Residue substitutions at the interface between an antibody Fv and a DUF503 domain-containing protein

The target is a DUF503 domain-containing protein from the Terrabacteria group, and the binder is an antibody Fv made of a VH and a VL domain.

Target sequence: MPAFVGLLTIDLQIPGASTLKQKRSAVKSLRERLVRQFSASVAETDQLDDPRRATLAVACVSGDKKHVEKVLANIEAAACRDRDVIVEGAFAEIL
Starting design: VH: QVQLQQSGAELMKPGASVKISCKATGYDLFDGPLEWVKQRPGHGLEWIGEIYPLFGLTHYNEKFKGKATFTADKSSNTAYMQLSSLTSEDSAVYYCARLLSLITEGMLYWGQGTSVTVSS VL: DIKMTQSPSSMYASLGERVTITCKASQDVNNLLNWFQQKPGKSPKTLIYRGSNLEDGVPSRFSGSGSGQDYSLTISSLEYEDMGIYYCLQAFGYHSTFGSGTKLEIK

Backbone model:
Amino acid sequence: MPAFVGLLTIDLQIPGASTLKQKRSAVKSLRERLVRQFSASVAETDQLDDPRRATLAVACVSGDKKHVEKVLANIEAAACRDRDVIVEGAFAEIL
Amino acid sequence: QVQLQQSGAELMKPGASVKISCKATGYDLFDGPLEWVKQRPGHGLEWIGEIYPLFGLTHYNEKFKGKATFTADKSSNTAYMQLSSLTSEDSAVYYCARLLSLITEGMLYWGQGTSVTVSS
Amino acid sequence: DIKMTQSPSSMYASLGERVTITCKASQDVNNLLNWFQQKPGKSPKTLIYRGSNLEDGVPSRFSGSGSGQDYSLTISSLEYEDMGIYYCLQAFGYHSTFGSGTKLEIK
């Protein structure tokens, strides 16, 4: 049975941050929450040196393509609910 | 073609519990969070909370913690809200709704409302 | 907890008039701001989502604008069917907040 891998890319603004340390703290908190709540793999992958922006990559694997799609949509919704970040963009694809 | 179909009106006694259903048709309820909203005459719209059915994750407005409990059933594509220890303050119209639009995709929908009347 | 200040609370306007209703959030809500219309005895109907996107089937005389903390709903030319109560909703954070509503009446 084939495995389906989903990738969600989330572009964030961190309005309360003025230093890289402050940005990384907010992003780490969000990343850890998403991992804990959705059992997904999450990493900051771009805009690493911008104190006010970040890019998260989220990966999910399953033998059920519809399940992968649902997990990614739920994670996007949860990121939009985080109080310390603003989701500026999102893009999901099945690899 | 998407609909959120809620259960019918309820006449309840103080101290009882009521369970309101919200059946989704035309989309999969488990694709994202579902919201619950209260409307009393003269009080506008008040957000109760949300459930992520796929994960059982819930967020409650602090005012409704202990009052409202959310569940969902995958096989029937239906969400539920239970209101406990009913008082006259719980008399209202209750809506289920999808209120969070996603960047990748999202449509907003409202149920038709469920009237709950609590009388002595 | 994000507070929404909606104004005016009520208003009268004439047919064909341009109508503007505003909502101000206590913090930046990243265009996660929706507008709804509710007629007596009916559930709310979505007009605008994510600040400025017109819901399918909503007349083009409705538009949403704004960003950050300040948002507006505009009816370019008022029609009889536009009477009702209008609400904004912020969906930023895990706790959504409605504005208090604006009752729109035709004089």

Residues are numbered sequentially along each chain. All structures and outcomes here are computed: each effect is a structure prediction model's score for the interface, and no experiment has confirmed it.

The modelled site on the target combines a helical face (R33, Q37, F38, H67, K70, V71, A73, N74, E76, A77, A78, C80, R81) with the strand I86 to A92 and the loop residues P15, D82 and R83. It is a mixed surface, with small nonpolar patches around the alanines and basic residues at K70, R81 and R83. In the starting design, VH D28 forms a salt bridge with target K70, and VH E35 and E50 do the same with target R81. VH Y52, L54 and F55 of CDR-H2 lie along the helices, while CDR-H3 covers A73, E76 and A77 and reaches the strand through I103 and T104. VL contributes mainly CDR-L3, whose backbone and S96 side chain hydrogen-bond to target R81. This design is the first current lead, and each mutant below is compared with the lead of its moment.

1. The first mutant combines VH Y52→A in CDR-H2 with VL L32→D in CDR-L1. In the current lead, Y52 packs against target N74, A77 and A78, while L32 makes only marginal contact with C80. The mutant scores far below the current lead, which is retained. The model no longer places the binder with confidence, so there are no new contacts to read. A plausible reason is that alanine is too small to replace the tyrosine's contact surface, though the new charge at VL 32 may contribute as well.

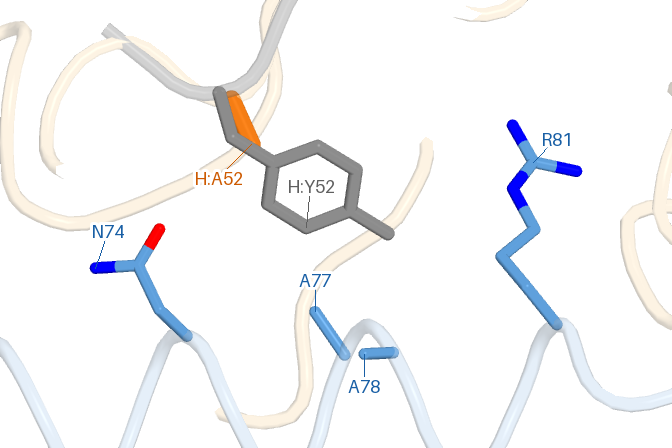
The substitution VH Y52→A laid onto the earlier design's pose, with the old side chain in gray, the new one in orange and target residues N74, A77, A78 and R81 in blue. In every panel, a dashed line is a polar contact in that particular model; some don't hold up in repeat predictions, and the text doesn't count them.

2. Here VH L54→S is paired with VL Y94→D. L54 packs on target H67, K70 and V71; Y94 packs on R81 and R83 and shares a backbone-to-backbone hydrogen bond with R81. The mutant is a poorer predicted binder than the current lead, which stands. S54 keeps only its contact with K70, and D94 keeps the backbone hydrogen bond but none of the packing. VH Y52 gains a side-chain hydrogen bond to the backbone of A77 yet loses its packing on N74. The likely cause is lost contact area, since both new side chains are smaller than the old ones; the pair does not show which loss matters more.

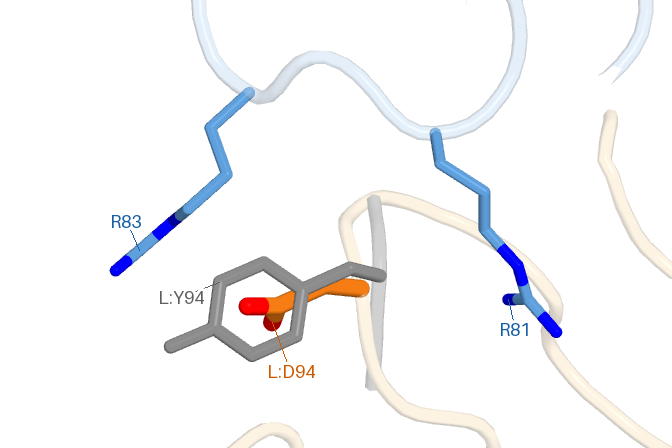
The substitution VL Y94→D, shown with target residues R81 and R83.

3. This mutant carries VH L102→E in CDR-H3 and VL Y94→W in CDR-L3. L102 packs on target A73, E76 and A77, and Y94 makes the R81 and R83 contacts described above. The result scores below the current lead, which is unchanged. E102 touches only E76, and T104 beside it loses its backbone hydrogen bond to E76 along with its packing on E76 and A90. W94 turns to R33 and A78 instead. Placing a glutamate against the target's own glutamate probably introduces repulsion, although the effect of the tryptophan cannot be separated from it.

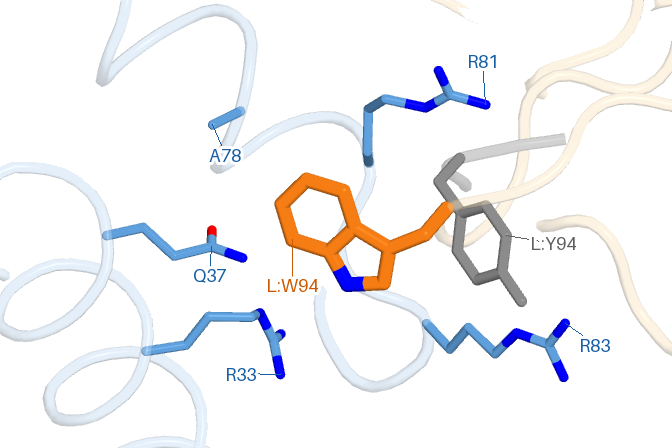
The substitution VL Y94→W, shown with target residues R33, Q37, A78, R81 and R83.

4. Both substitutions fall in CDR-H2: VH Y52→R and VH F55→Y. Y52 contacts target N74, A77 and A78, and F55 packs on F38, V71 and N74. The mutant scores far below the current lead, which remains in place, and the model finds no placement it trusts. The arginine may be the harder change to absorb, because it brings a positive charge to a site that already holds K70 and R81.

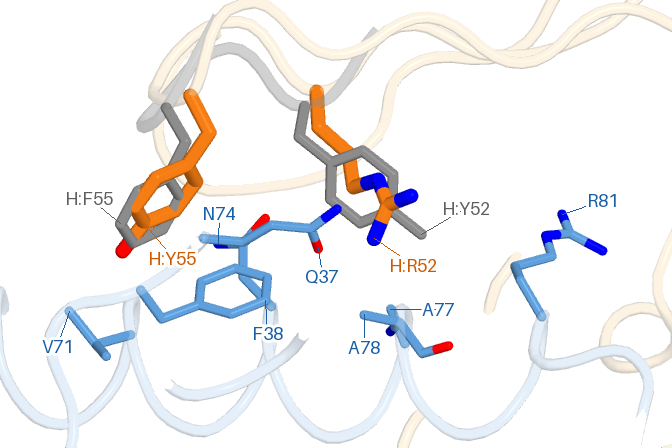
The substitutions VH Y52→R and F55→Y, shown with target residues Q37, F38, V71, N74, A77, A78 and R81.

5. VH Y52→R appears again, now with VL Y94→F. Y52 covers N74 and the two alanines, and Y94 contacts R81 and R83. Once more the score falls far below that of the current lead, and the lead does not change. No reliable pose emerges, so the contacts cannot assign the loss. Charge repulsion around position 52 remains a reasonable inference.

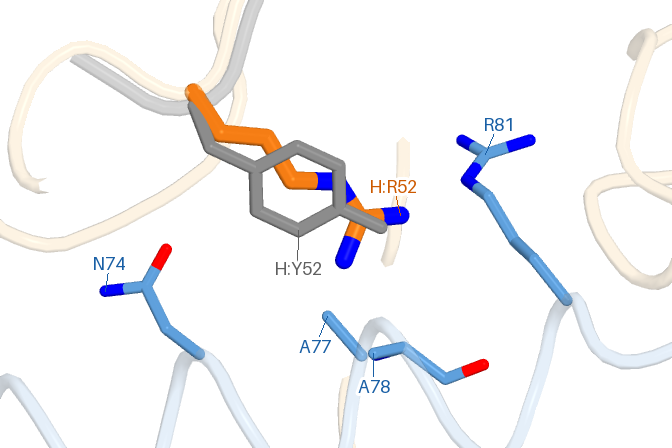
The substitution VH Y52→R, shown with target residues N74, A77, A78 and R81.

6. The third partner for VH Y52→R is VH L54→H. Y52 packs as before, and L54 rests on target H67, K70 and V71. This mutant, too, is a far poorer predicted binder, and the current lead is kept. The interface is again not modelled with confidence. Arginine at VH 52 is common to three such failures with different partners, which makes it a likely contributor, though it is never tested alone.

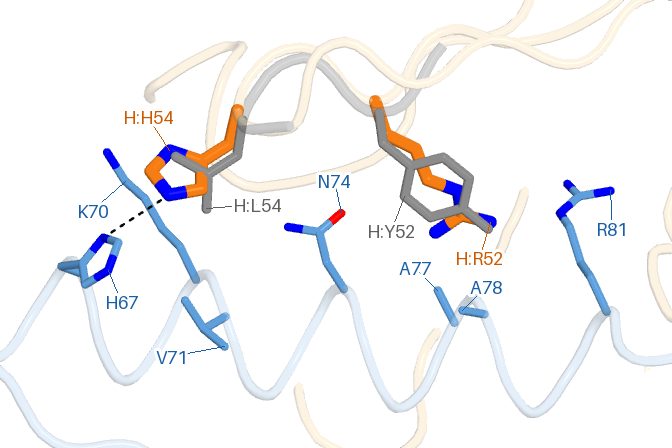
The substitutions VH Y52→R and L54→H, shown with target residues H67, K70, V71, N74, A77, A78 and R81.

7. VH L102→I is combined with VL G93→D. L102 packs on target A73, E76 and A77, while G93 gives a backbone hydrogen bond to R81. The score is level with that of the current lead, which is not replaced. I102 keeps all three contacts and D93 keeps its backbone hydrogen bond, although neighbouring VL Y94 loses its own. Leucine and isoleucine are similar in size and greasiness, which probably explains why the exchange at 102 is tolerated.

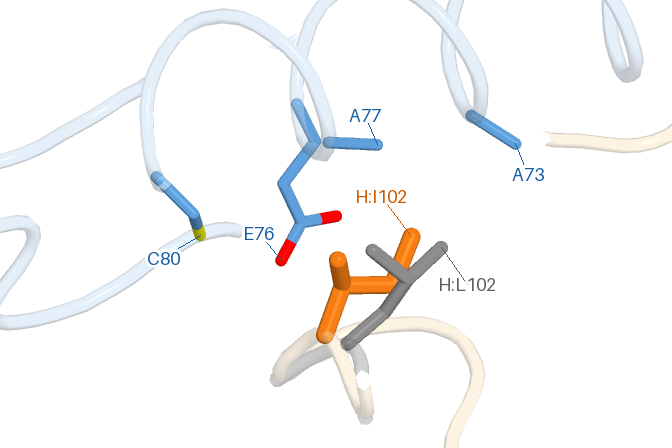
The substitution VH L102→I, shown with target residues A73, E76, A77 and C80.

8. This mutant pairs VH D31→A in CDR-H1 with VL A91→L in CDR-L3. D31 sits at the edge of the site, grazing target K70, A73 and N74; A91 offers a backbone hydrogen bond to R81. The mutant scores above the current lead and takes its place, so both substitutions are carried forward. A31 now packs on K70. L91 keeps the backbone hydrogen bond and adds packing on R81, and VL L32 comes to rest on C80. VL F92 meanwhile moves its packing from I86 to R83. The larger nonpolar side chain at VL 91 may help by covering more surface, but the pair does not isolate it.

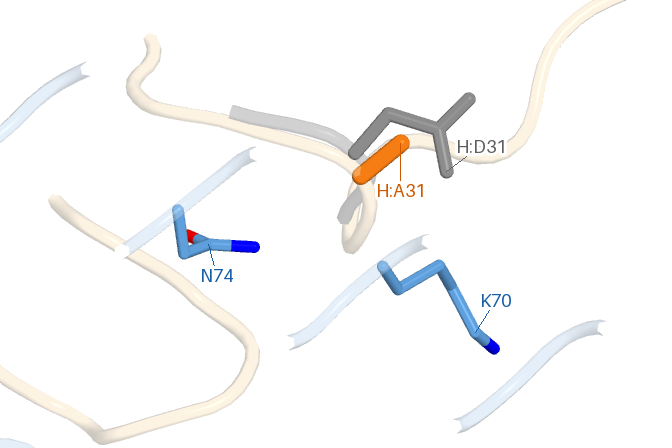
The substitution VH D31→A, shown with target residues K70 and N74.

9. On the new lead, VH F55→H is joined by VH L57→R. F55 packs on target F38, V71 and N74, and L57 on Q37. The mutant falls far below the current lead, which holds. H55 retains only F38, whereas R57 still reaches Q37. Contacts from VH A31 to K70, Y52 to N74 and L54 to H67 also disappear. Histidine is smaller and more polar than phenylalanine, so it probably fills this nonpolar spot less well.

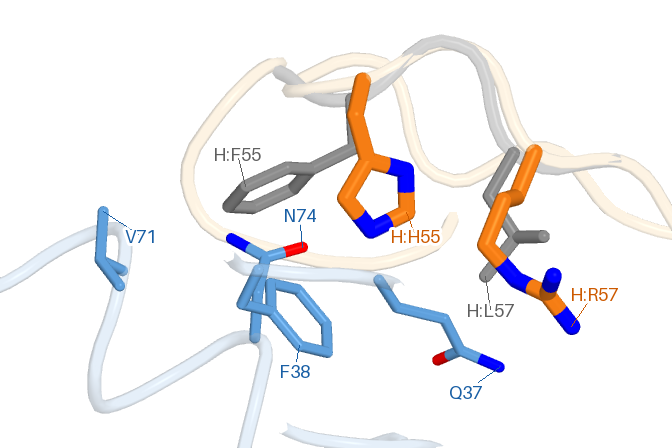
The substitutions VH F55→H and L57→R, shown with target residues Q37, F38, V71 and N74.

10. VH Y52→F, which removes only a hydroxyl, is combined with VL G93→V. In this lead Y52 packs on target N74, and G93 makes backbone hydrogen bonds to R81. The mutant is a far poorer predicted binder, and the lead carries on unchanged. F52 actually touches more, packing on N74, A77 and A78, and V93 gains packing on R83 while losing one of its backbone hydrogen bonds. VL L91 no longer packs on R81, and VL Y94 loses its hydrogen bond to R33. These contacts do not fully explain so large a drop.

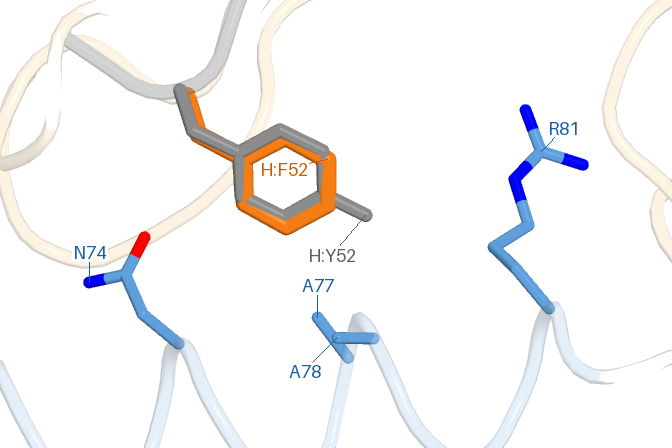
The substitution VH Y52→F, shown with target residues N74, A77, A78 and R81.

11. VH L100→F in CDR-H3 is paired with VL Y94→I. L100 packs on target A77, while Y94 hydrogen-bonds to R33 and packs on R33 and R81. The score drops far below that of the current lead, which is retained. F100 spreads over A77, C80 and R81, but I94 hardly meets R81 and loses R33 altogether. Isoleucine has neither the aromatic ring nor the hydroxyl of tyrosine, a plausible reason for the lost contacts, though F100 may also carry a cost.

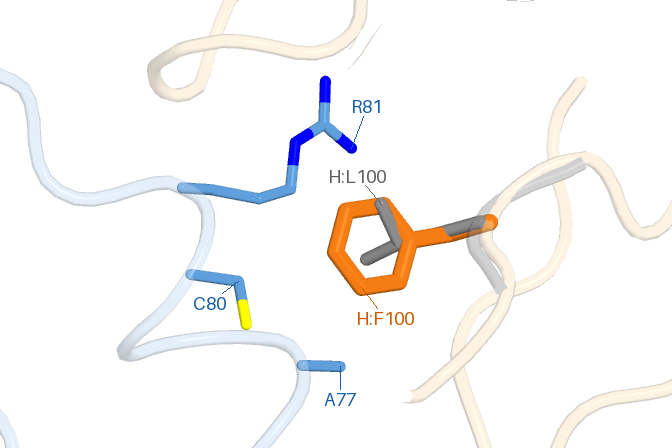
The substitution VH L100→F, shown with target residues A77, C80 and R81.

12. Both substitutions are in VL: N30→Y in CDR-L1 and F92→H in CDR-L3. N30 packs on target I86, and F92 on R83. The mutant scores above the current lead and becomes the new one, carrying both changes forward. Y30 still packs on I86 and extends to P15. H92 stays against R83 and adds a side-chain hydrogen bond to its backbone. VH Y52 regains A77 and A78. The likely reasons are more contact surface at 30 and a polar partner at 92, with the credit shared between them.

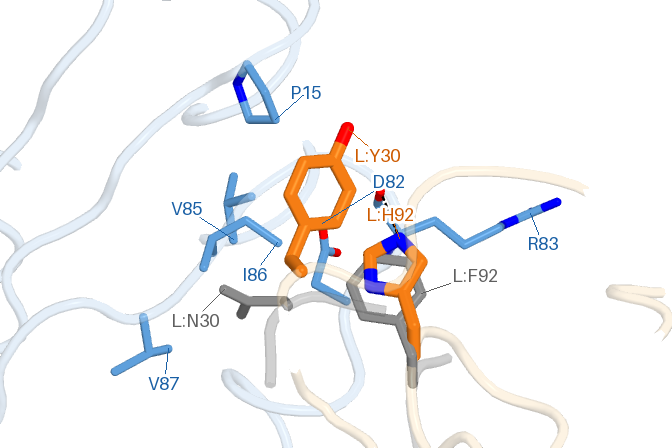
The substitutions VL F92→H and N30→Y, shown with target residues P15, D82, R83, V85, I86 and V87.

13. VH E35→D is made together with VH Y52→E. E35 forms a salt bridge with target R81, and Y52 packs on N74, A77 and A78. The mutant is on a par with the current lead and does not displace it. D35 preserves the salt bridge, as its unchanged charge would suggest. E52 gives up both alanines but hydrogen-bonds to N74 and still packs there.

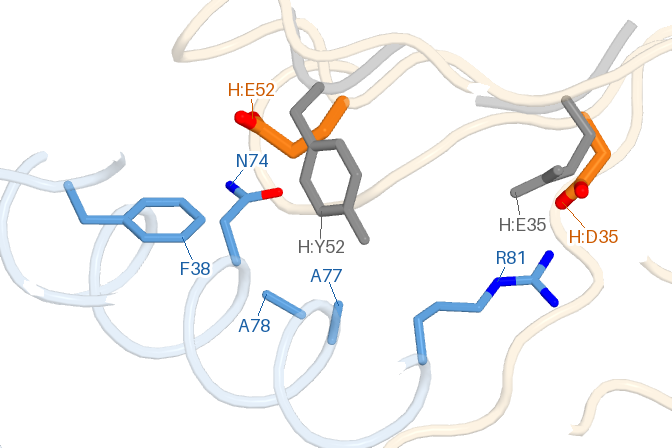
The substitutions VH Y52→E and E35→D, shown with target residues F38, N74, A77, A78 and R81.

14. VH F30→N in CDR-H1 accompanies VL L91→W in CDR-L3. F30 gives a backbone hydrogen bond to target N74, and L91 gives one to R81. The mutant is a better predicted binder than the current lead, so it becomes the lead with both substitutions. N30 keeps the same backbone hydrogen bond. W91 keeps its own and adds packing on C80, while VL H95 gains a backbone hydrogen bond to R81. Some CDR-H2 packing is lost, on A77 and V71. The broad aromatic side chain at VL 91 is a plausible source of the gain, but the pair leaves this open.

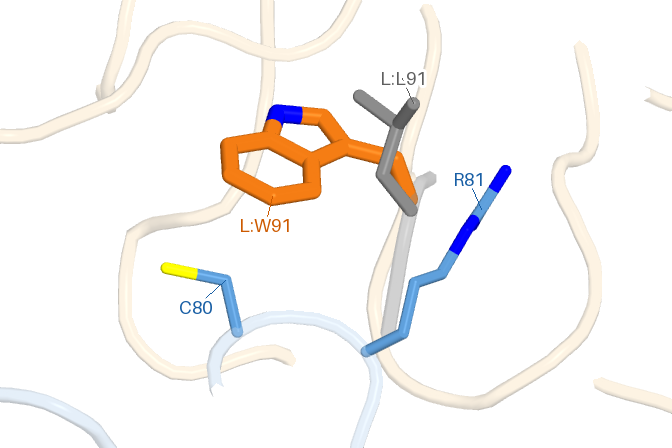
The substitution VL L91→W, shown with target residues C80 and R81.

15. VH A31→D restores the original aspartate, and VH I103→L changes the tip of CDR-H3. A31 only grazes target K70, A73 and N74; I103 packs on V87, E88, G89 and A90 and gives a backbone hydrogen bond to E76. The score is essentially equal to that of the current lead, which stays. Both positions keep their contacts. Leucine matches isoleucine closely in size and polarity, which probably accounts for its acceptance along the strand.

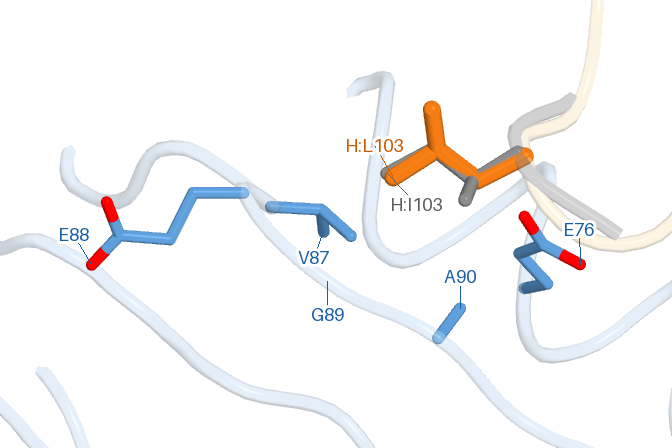
The substitution VH I103→L, shown with target residues E76, V87, E88, G89 and A90.

16. VH L54→V is combined with VL L32→F. L54 packs on target H67 and K70, and L32 has slight contact with C80. The mutant scores below the current lead, which is kept. V54 holds no lasting contact with the target, whereas F32 packs on C80 and I86. VH I103 loses V87, VL Y94 loses its packing on R33, and H95 loses its hydrogen bond to R81. Valine is shorter than leucine, which may explain the gap at 54.

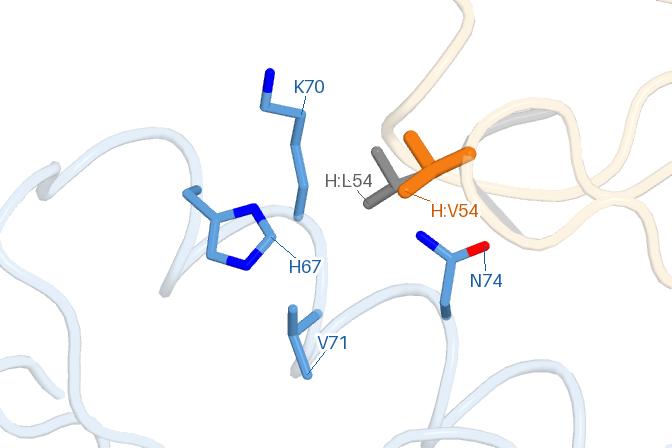
The substitution VH L54→V, shown with target residues H67, K70, V71 and N74.

17. Two VL tyrosines are exchanged for tryptophan: Y30→W and Y94→W. Y30 packs on target P15 and I86, and Y94 hydrogen-bonds to R33 and packs on R33 and R81. The mutant is a poorer predicted binder, and the current lead persists. The modelled pose itself changes: W30 now packs on R83, and W94 has little contact with R81. The greater bulk of tryptophan may favour this rearrangement, but with the whole pose altered, neither substitution can be singled out.

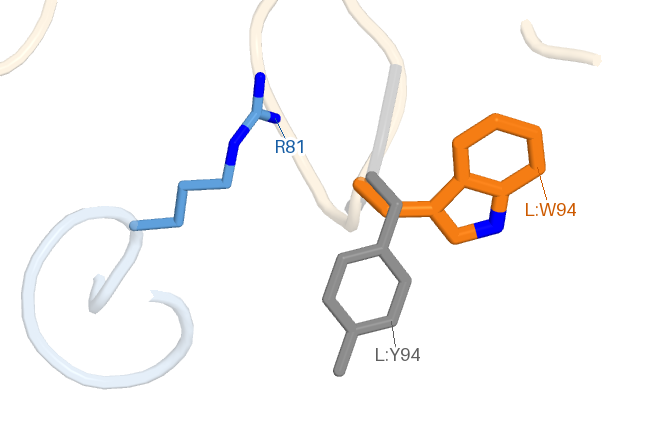
The substitution VL Y94→W, with the old binder laid onto the new pose and target residue R81 drawn.

18. VH F55→Y returns, this time with VL W91→A. F55 packs on target F38, V71 and N74; W91 packs on C80 and gives a backbone hydrogen bond to R81. The mutant scores below the current lead. Y55 keeps F38 and N74 but not V71. A91 keeps the backbone hydrogen bond and loses C80, as expected for so small a side chain, and H95 again loses its hydrogen bond to R81.

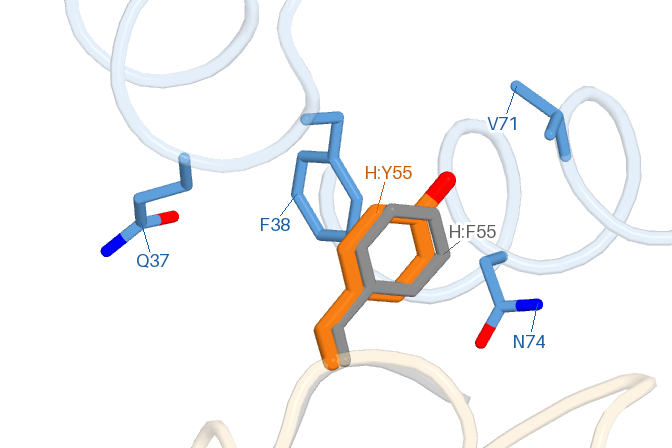
The substitution VH F55→Y, shown with target residues Q37, F38, V71 and N74.

The overall best is therefore the mutant that combined VH F30→N with VL L91→W. Relative to the starting design it carries VH F30→N and D31→A, and VL N30→Y, A91→W and F92→H. It scores far above the start, and its interface is modelled with confidence.

Final design: VH: QVQLQQSGAELMKPGASVKISCKATGYDLNAGPLEWVKQRPGHGLEWIGEIYPLFGLTHYNEKFKGKATFTADKSSNTAYMQLSSLTSEDSAVYYCARLLSLITEGMLYWGQGTSVTVSS VL: DIKMTQSPSSMYASLGERVTITCKASQDVYNLLNWFQQKPGKSPKTLIYRGSNLEDGVPSRFSGSGSGQDYSLTISSLEYEDMGIYYCLQWHGYHSTFGSGTKLEIK

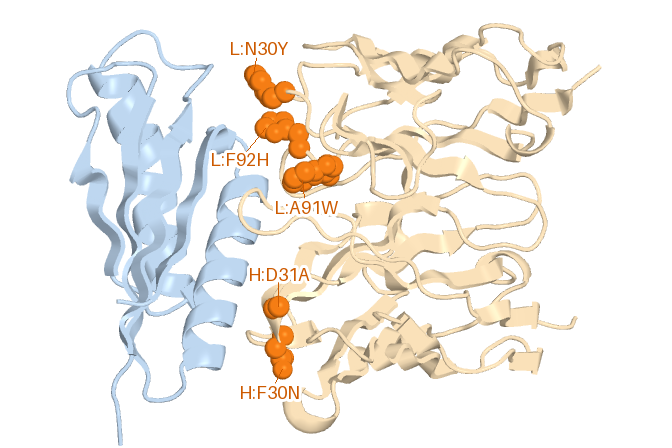
The whole final complex, with the target in pale blue, the binder in pale orange and the side chains that differ from the start as orange spheres.

What this target wants from a binder, as far as the predictions show, is a nonpolar and aromatic surface across its helices, framed by acidic groups that meet its basic residues. VH D28, E35 and E50 supply the acids for target K70 and R81; at 35, aspartate appears to serve as well as glutamate. In CDR-H2, the predictions favor keeping leucine at 54 and phenylalanine at 55, since every replacement tried there belongs to a lower-scoring mutant, though always with a partner. VH 52 is less simple. Alanine, arginine and phenylalanine all accompany large losses, yet glutamate holds level alongside E35→D, so tyrosine is the safer choice but not the only one. In CDR-H3, positions 102 and 103 call for a branched nonpolar side chain, leucine or isoleucine, and a glutamate at 102 is best avoided.

In VL, position 91 appears to reward size: leucine and then tryptophan accompany gains, and a return to alanine accompanies a loss, although no variant isolates the effect. Tyrosine at 30 and histidine at 92 are favored as a pair. At 94, aspartate, tryptophan, phenylalanine and isoleucine all occur in poorer predicted binders, which supports tyrosine without proving its role. At 93, aspartate is tolerated, while valine appears only in a much weaker mutant. VH 31 seems permissive, as alanine and aspartate score alike in the later background. Above all, the predictions advise against adding positive charge near K70 and R81, and against trimming the side chains that cover the helices.